User: The target is magnesium-dependent phosphatase-1 from Thermoprotei: MLGSFLLLMDLDGTMWDHKNVTDLTPPFKRVSETKVVDSRGVEVNLYPEALKILLWARSSGAYISSLSWNDPEKALGVLKAFGISDLFHQHMIENHPNKDIMISKLLSMLKSRGIQYSLCRIVYIDDRTIHLDSIYRNIGRIVFLQAWKDFKTHLEAIEAIEKRLRECRD

The starting design is a 64-residue minibinder: MTPERVEARKSRAKYILGDYKREAKASKSGRSREKIQEIARMIAADHEKDMAIADAEIEARRRQ

Co-folded model of the target and the binder:
């Protein structure tokens, strides 16, 4: 049985192939279901497997936030161009590397609305591990899945998340 | 929600449901196929909600 959980989703390298959309120049234009270009023609390609994770999480009752070190205007611009920005309930996109601070802000905001999550119900997906040490130190041992290493398909990701949620004894 | 955003949500939902239908047909494992179909049913319900929101937004804009 799947309980409610918080999904924290990285953008660059996780939702799409581009490594840093802060470097791009708006406006952004959708040119296919999975492709957006900036004003200079630089391409951003959506990973369908990542989108499928979002859709599953949303249908499963998860609260979904982006968690991204990026210029908010640019990253939101790309999300809006793909038509997927409103799949997220919140965007934690700030132009600094401290994802633990972004998580802290989000958790405080949710708490003010009467919403709290045990650490084992917070799921963080990122293609890189560089933020983990500060997150573990300052937030705690949340559930982490490394995109494209701990899973290669949305089914593998879903299975891993469901397993960790079943193990969560809160 | 703008008309452009409404059409983007409809297009996204249609694309993803189509992809899941193709995955289910291509699946060689009954267990894997069953899981794909379960996810597709969950996403179809969300798609119907998105379509209803989109249609209501379009109709509201036409009345104003």
């Amino acid at each position: 049985m799947l309980g409610s959980f918080l999904l924290l989703m990285d953008l660059d390298g996780t939702m799409w192939d581009h490594k840093n959309v802060t470097d791009l120049t708006p406006p952004f234009k959708r040119v296919s279901e999975t492709k957006v270009v900036d004003s200079r023609g630089v391409e951003v390609n959506l990973y369908p497997e990542a989108l499928k994770i979002l859709l599953w999480a949303r249908s499963s009752g998860a609260y979904i936030s982006s968690l991204s070190w990026n210029d908010p205007e640019k990253a939101l611009g790309v999300l809006k161009a793909f038509g997927i920005s409103d799949l997220f309930h919140q965007h934690m996109i700030e132009n600094h590397p401290n994802k633990d601070i972004m998580i802290s802000k989000l958790l405080s905001m949710l708490k003010s609305r009467g919403i709290q999550y045990s650490l084992c119900r917070i799921v963080y997906i990122d293609d890189r591990t560089i933020h983990l040490d500060s997150i573990y130190r300052n937030i705690g041992r949340i559930v982490f899945l490394q995109a494209w290493k701990d899973f290669k398909t949305h089914l593998e990701a879903i299975e891993a998340i469901e397993k960790r949620l079943r193990e969560c004894r809160d | 929600m703008t008309p452009e955003r409404v059409e983007a949500r409809k297009s996204r939902a249609k694309y993803i449901l189509g992809d899941y239908k193709r995955e289910a047909k291509a699946s060689k494992s009954g267990r894997s196929r069953e899981k794909i179909q379960e996810i597709a049913r969950m996403i179809a319900a969300d798609h119907e909600k998105d379509m209803a929101i989109a249609d209501a937004e379009i109709e509201a804009r036409r009345r104003q």

How does it sit on the target?

Model: The binder has two helices, but no reliable placement on the target. All structures and outcomes here are computed, and none comes from an experiment. Each variant is compared with the baseline, the best design so far.

User: What does E23Y+K49E do?

Model: Predicted affinity falls, so the start remains the baseline. The first helix trades an acid for an aromatic ring, and the second has a charge reversed. Neither design has a dependable pose, so contacts cannot explain the result.

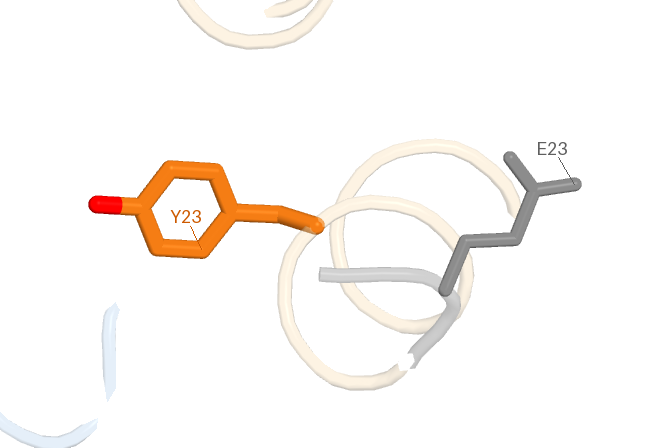
E23Y, with the old binder overlaid on the new pose, the old side chain gray and the new orange; target residues, blue in close-ups, are too distant to appear. These views use one predicted model apiece and draw its polar contacts as dashes; the text counts only contacts that most of the models share.

User: And K35E+D46E?

Model: This pair comes out behind in the prediction and is dropped. It reverses one charge and lengthens an acid on the second helix, but the placement is still too uncertain to show why that hurts.

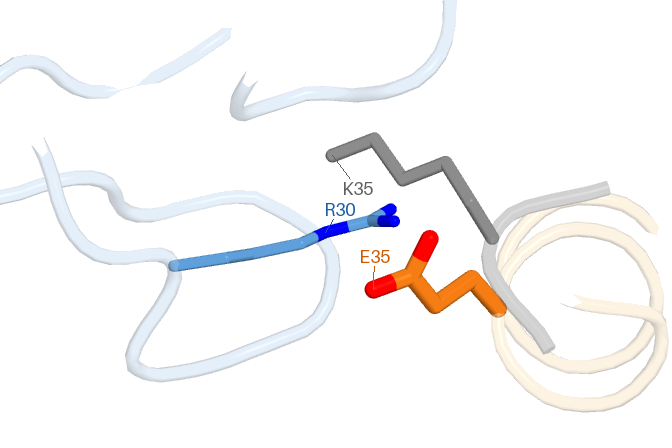
K35E, with the old binder overlaid on the new pose, and target Arg30.

User: What about R5E+R9Y?

Model: The modelled interaction gets stronger, making this the baseline. A pose emerges in which, on the first helix, Glu5 grazes target Lys80 and Tyr9 brushes target Arg58 and Leu87. An acid may suit the nearby lysine better than arginine does, though this pair alone cannot separate the mutations.

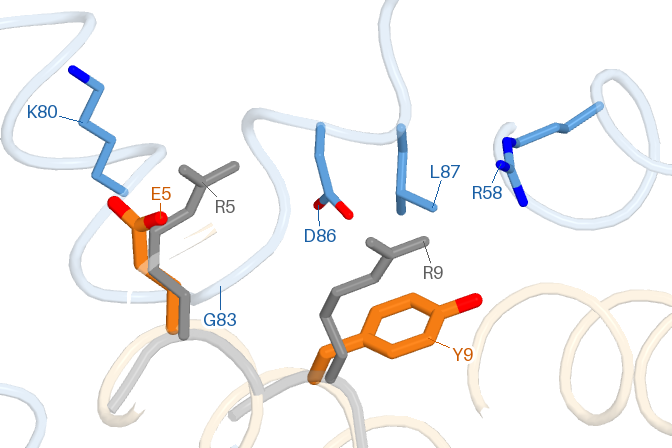
R5E+R9Y with target Arg58, Lys80, Gly83, Asp86 and Leu87.

User: What happens with Y9R?

Model: Predicted affinity rises sharply. Where tyrosine made only glancing contact, the restored Arg9 forms a salt bridge with target Asp86, apparently outweighing repulsion from target Arg58. Binder Ile43 gains packing on target Trp56, while binder Arg12 leaves target Ile84. This new baseline differs from the start only by R5E, which isolates that mutation's benefit.

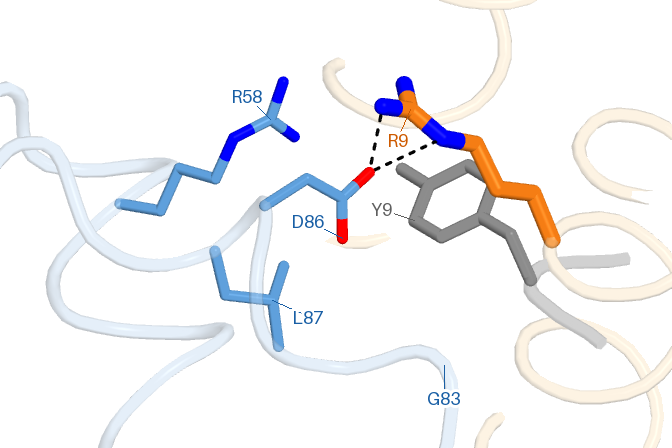
Y9R with target Arg58, Gly83, Asp86 and Leu87.

User: How does I39M+I43F fare?

Model: It is expected to be a much weaker binder and is set aside. On the second helix, Met39 keeps isoleucine's contacts with target Trp56 and Ile158 and adds Leu155. Phe43 holds target Leu55 but loses Trp56, and binder Lys35 loses its salt bridge to target Glu162. The ring may fit this hydrophobic patch poorly, but either mutation could be responsible.

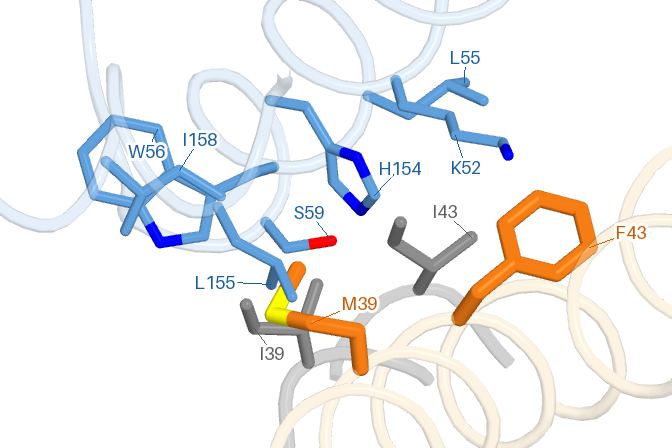
I39M+I43F with target residues including Leu55, Trp56, Leu155 and Ile158.

User: And I36F+D46Q?

Model: The modelled interaction gets far weaker, so the baseline stays. Phe36 meets target Leu155 as isoleucine did. Gln46 lies against target Arg58 and Ser59, without aspartate's salt bridge to Arg58. Binder Ile39 loses target Ile158, and binder Ile43 loses target Trp56, suggesting disturbed packing along the second helix.

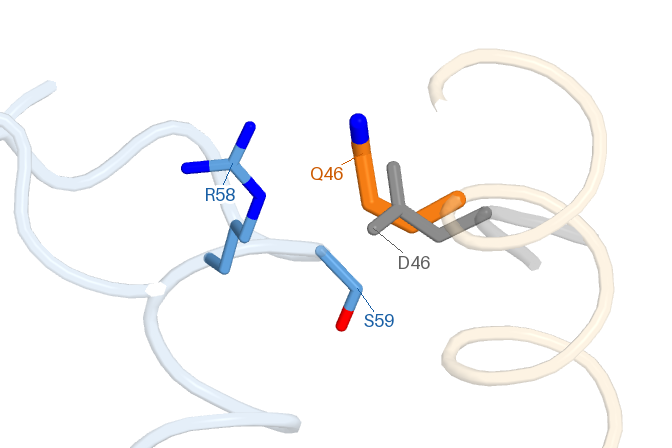
D46Q with target Arg58 and Ser59.

User: What about S11N alone?

Model: The prediction is essentially unchanged, and Ser11 stays. Its hydrogen bond from the first helix to target Glu33 becomes a faint touch with asparagine, so that bond probably contributes little.

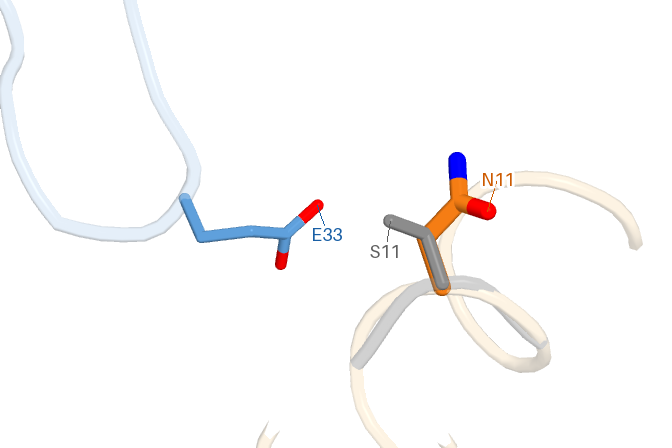
S11N with target Glu33.

User: What comes of Y20L+D46Q?

Model: It comes out ahead in the prediction, and both mutations carry forward. On the first helix, Leu20 keeps tyrosine's packing against target Lys52 and His154 without the hydrogen bond to His154, so a smaller hydrophobe seems sufficient. Gln46 again gives up the bridge to target Arg58, and binder Lys35 replaces Ile36 against target Leu155. Since D46Q is tolerated here, Phe36 looks the likelier cause of the earlier drop.

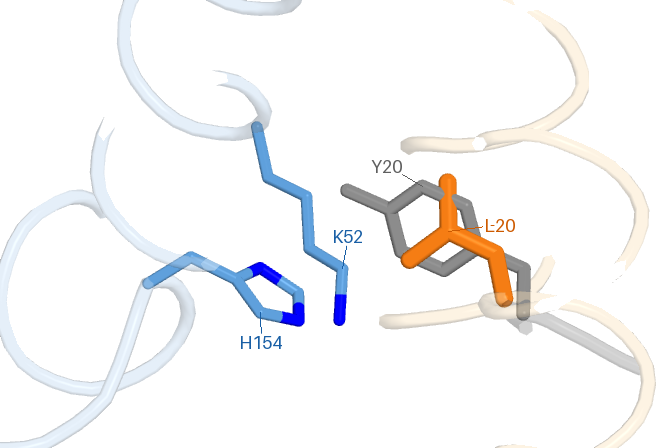
Y20L with target Lys52 and His154.

User: And R31K+M42K?

Model: Predicted affinity holds about level, and neither is kept. On the second helix, position 31 has no lasting target contact with either side chain. Lys42 stays against target Ser59 and trades methionine's packing on Trp56 for a hydrogen bond to Ser60, perhaps an even exchange.

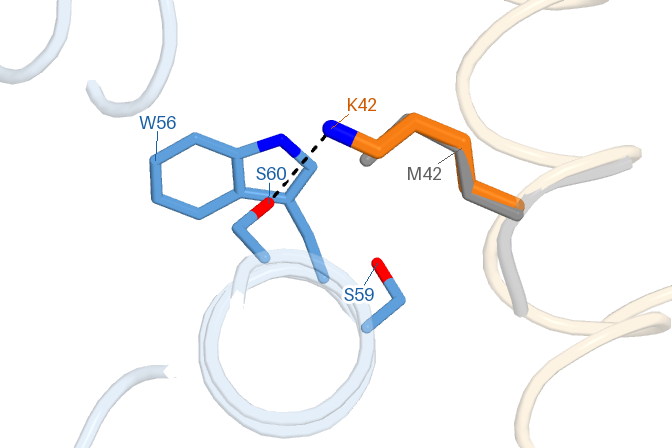
M42K with target Trp56, Ser59 and Ser60.

User: What does R9H+R12L do?

Model: This variant is more likely to bind, by the model, and becomes the baseline. Both arginines had salt bridges to target Asp86. His9 instead packs against target Gly83 and Leu87, taking over Arg12's hydrogen bond to the Gly83 backbone. Leu12 keeps target Leu51 and adds Glu33 and Leu46. Binder Met1 now bonds through its backbone to target Asp86, and binder Glu5 rests on target Lys80. Better packing plausibly repays the lost bridges, though neither mutation is isolated.

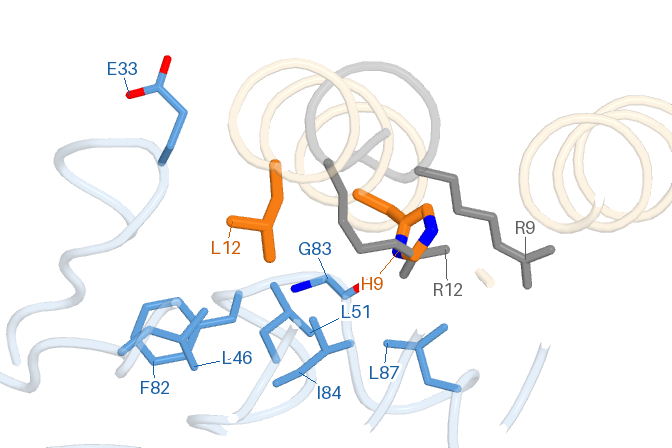
R9H+R12L with target residues including Glu33, Leu46, Leu51, Gly83 and Leu87.

User: How about E7I+I43V?

Model: The modelled interaction is about as strong as before, leaving the baseline in place. Position 7, on the first helix, only skims target Arg30 either way. Val43 loses target Trp56 but keeps Leu55, so a shorter branched hydrophobe appears acceptable.

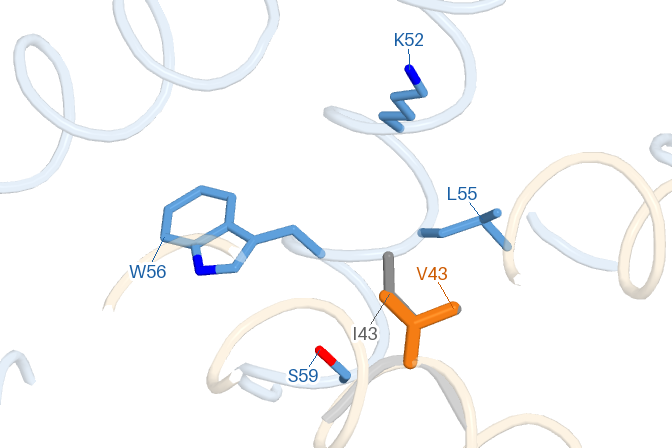
I43V with target Lys52, Leu55, Trp56 and Ser59.

User: And I36R+I43T?

Model: Predicted affinity falls steeply, and both are discarded. Arg36 still meets target Leu155, while Thr43 keeps only target Leu55. Binder Ile16 loses target Leu55, binder Ile39 loses target Trp56, and the bond from binder Met1 goes. Threonine is about valine's size, so polarity on a hydrophobic surface, at either position, is a plausible cause.

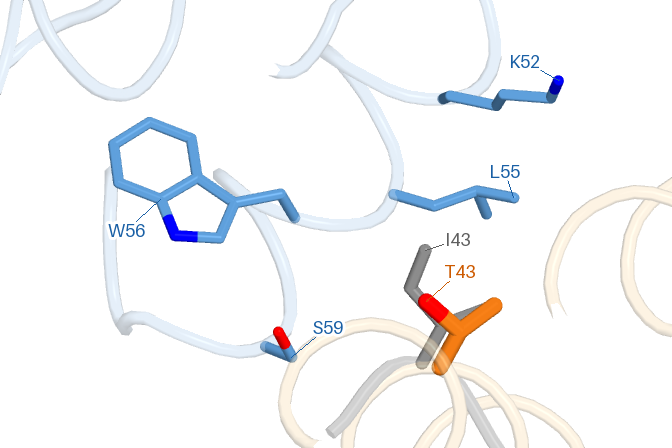
I43T with target Lys52, Leu55, Trp56 and Ser59.

User: What about D19E?

Model: It roughly ties in the prediction, so Asp19 remains. Either acid on the first helix forms a salt bridge with target Lys52 and sits near the like-charged Glu49, so the extra length seems unimportant.

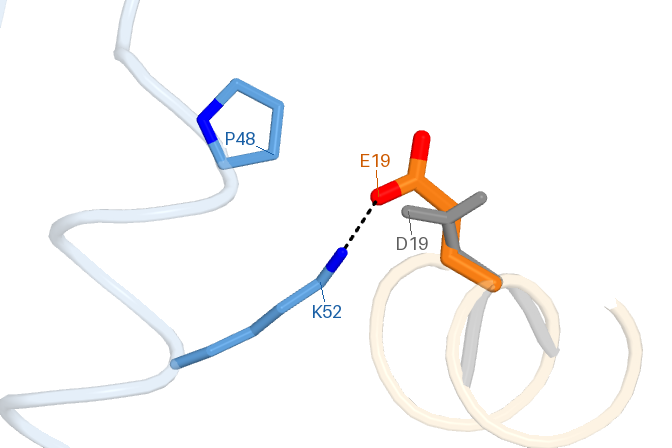
D19E with target Pro48 and Lys52.

User: How does Y15N+M42T compare?

Model: Expected binding hardly moves, and the baseline stands. On the first helix, Asn15 keeps tyrosine's contact with target Glu33 but loses Thr34. Binder Thr42 replaces packing against target Trp56, Ser59 and Ser60 with a hydrogen bond to Ser59. Both positions seem to tolerate polar residues.

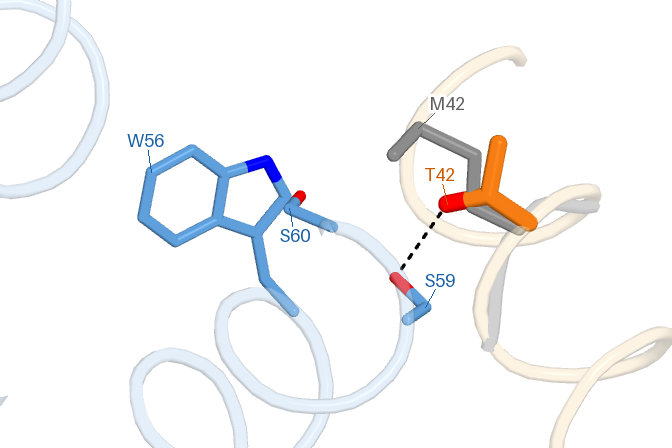
M42T with target Trp56, Ser59 and Ser60.

User: And H9Y+I43M?

Model: By the model, it is far less likely to bind, so neither is adopted. Tyr9 adds target Leu55 but loses histidine's bond to the Gly83 backbone. Met43 keeps target Leu55 and Trp56 and adds Lys52. Meanwhile binder Ile16 loses target Leu55, and binder Met42 loses target Trp56 and Ser60. The longer side chains may gain contacts at their neighbours' expense.

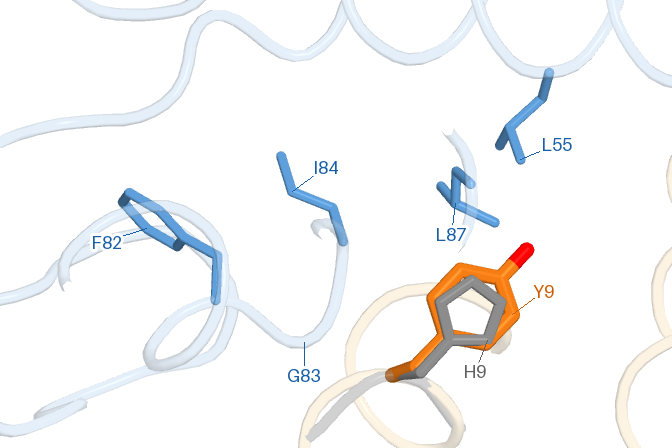
H9Y with target Leu55, Phe82, Gly83, Ile84 and Leu87.

User: What happens with A8Y+I43A?

Model: The modelled interaction weakens, and the pair is not kept. On the first helix, Tyr8 rests on target Arg30 as alanine did. Ala43 loses target Trp56 and scarcely reaches Leu55 and Ser59. Binder Met42 also leaves Trp56, and binder Met1 loses its hydrogen bond. Alanine may underfill the patch, though Tyr8 could contribute.

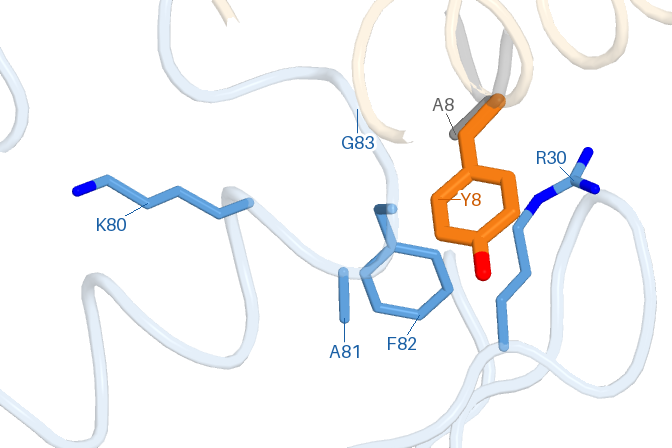
A8Y with target Arg30, Lys80, Ala81, Phe82 and Gly83.

User: Which design is best overall?

Model: The one carrying R5E+R9H+R12L+Y20L+D46Q. It has a confidently modelled interface and is expected to be a far stronger binder than the start: MTPEEVEAHKSLAKYILGDLKREAKASKSGRSREKIQEIARMIAAQHEKDMAIADAEIEARRRQ

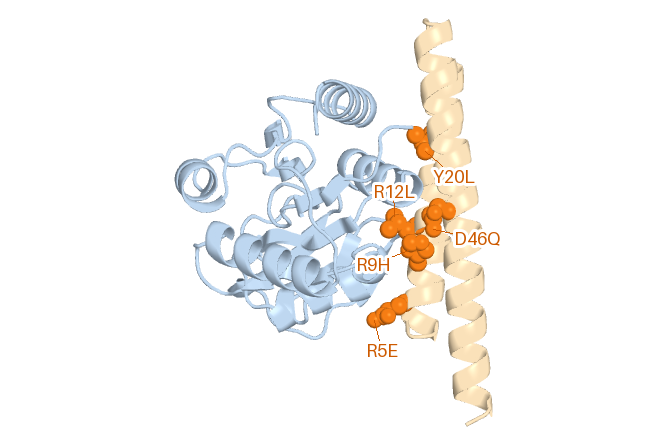
The final complex, with the target pale blue, the binder pale orange and side chains that differ from the start as orange spheres.

User: What does this target want from a binder?

Model: The predictions favor medium-sized aliphatic side chains at the centre. Binder Leu12 and Ile16 cover target Leu51, Leu20 meets target Lys52 and His154, and Ile36, Ile39 and Ile43 cover target Leu55, Trp56, Leu155 and Ile158. Position 43 fares best with isoleucine or valine, although every change there comes paired with another.

Around that centre, they favor binder Glu5 near target Lys80, and a hydrogen-bond donor at position 9 that reaches target Gly83 or Asp86. The best design also pairs binder Asp19 and Glu23 with target Lys52, binder Lys35 with target Glu162, and binder Asp50 with target Arg58. Binder positions 7, 11, 15, 31 and 42 tolerate the substitutions tried.

The predictions argue against arginine at 5 and tyrosine at 9 and, less certainly, against aromatic or charged residues at 36 and longer, polar or tiny ones at 43. They also disfavor added contacts that cost neighbouring residues their packing.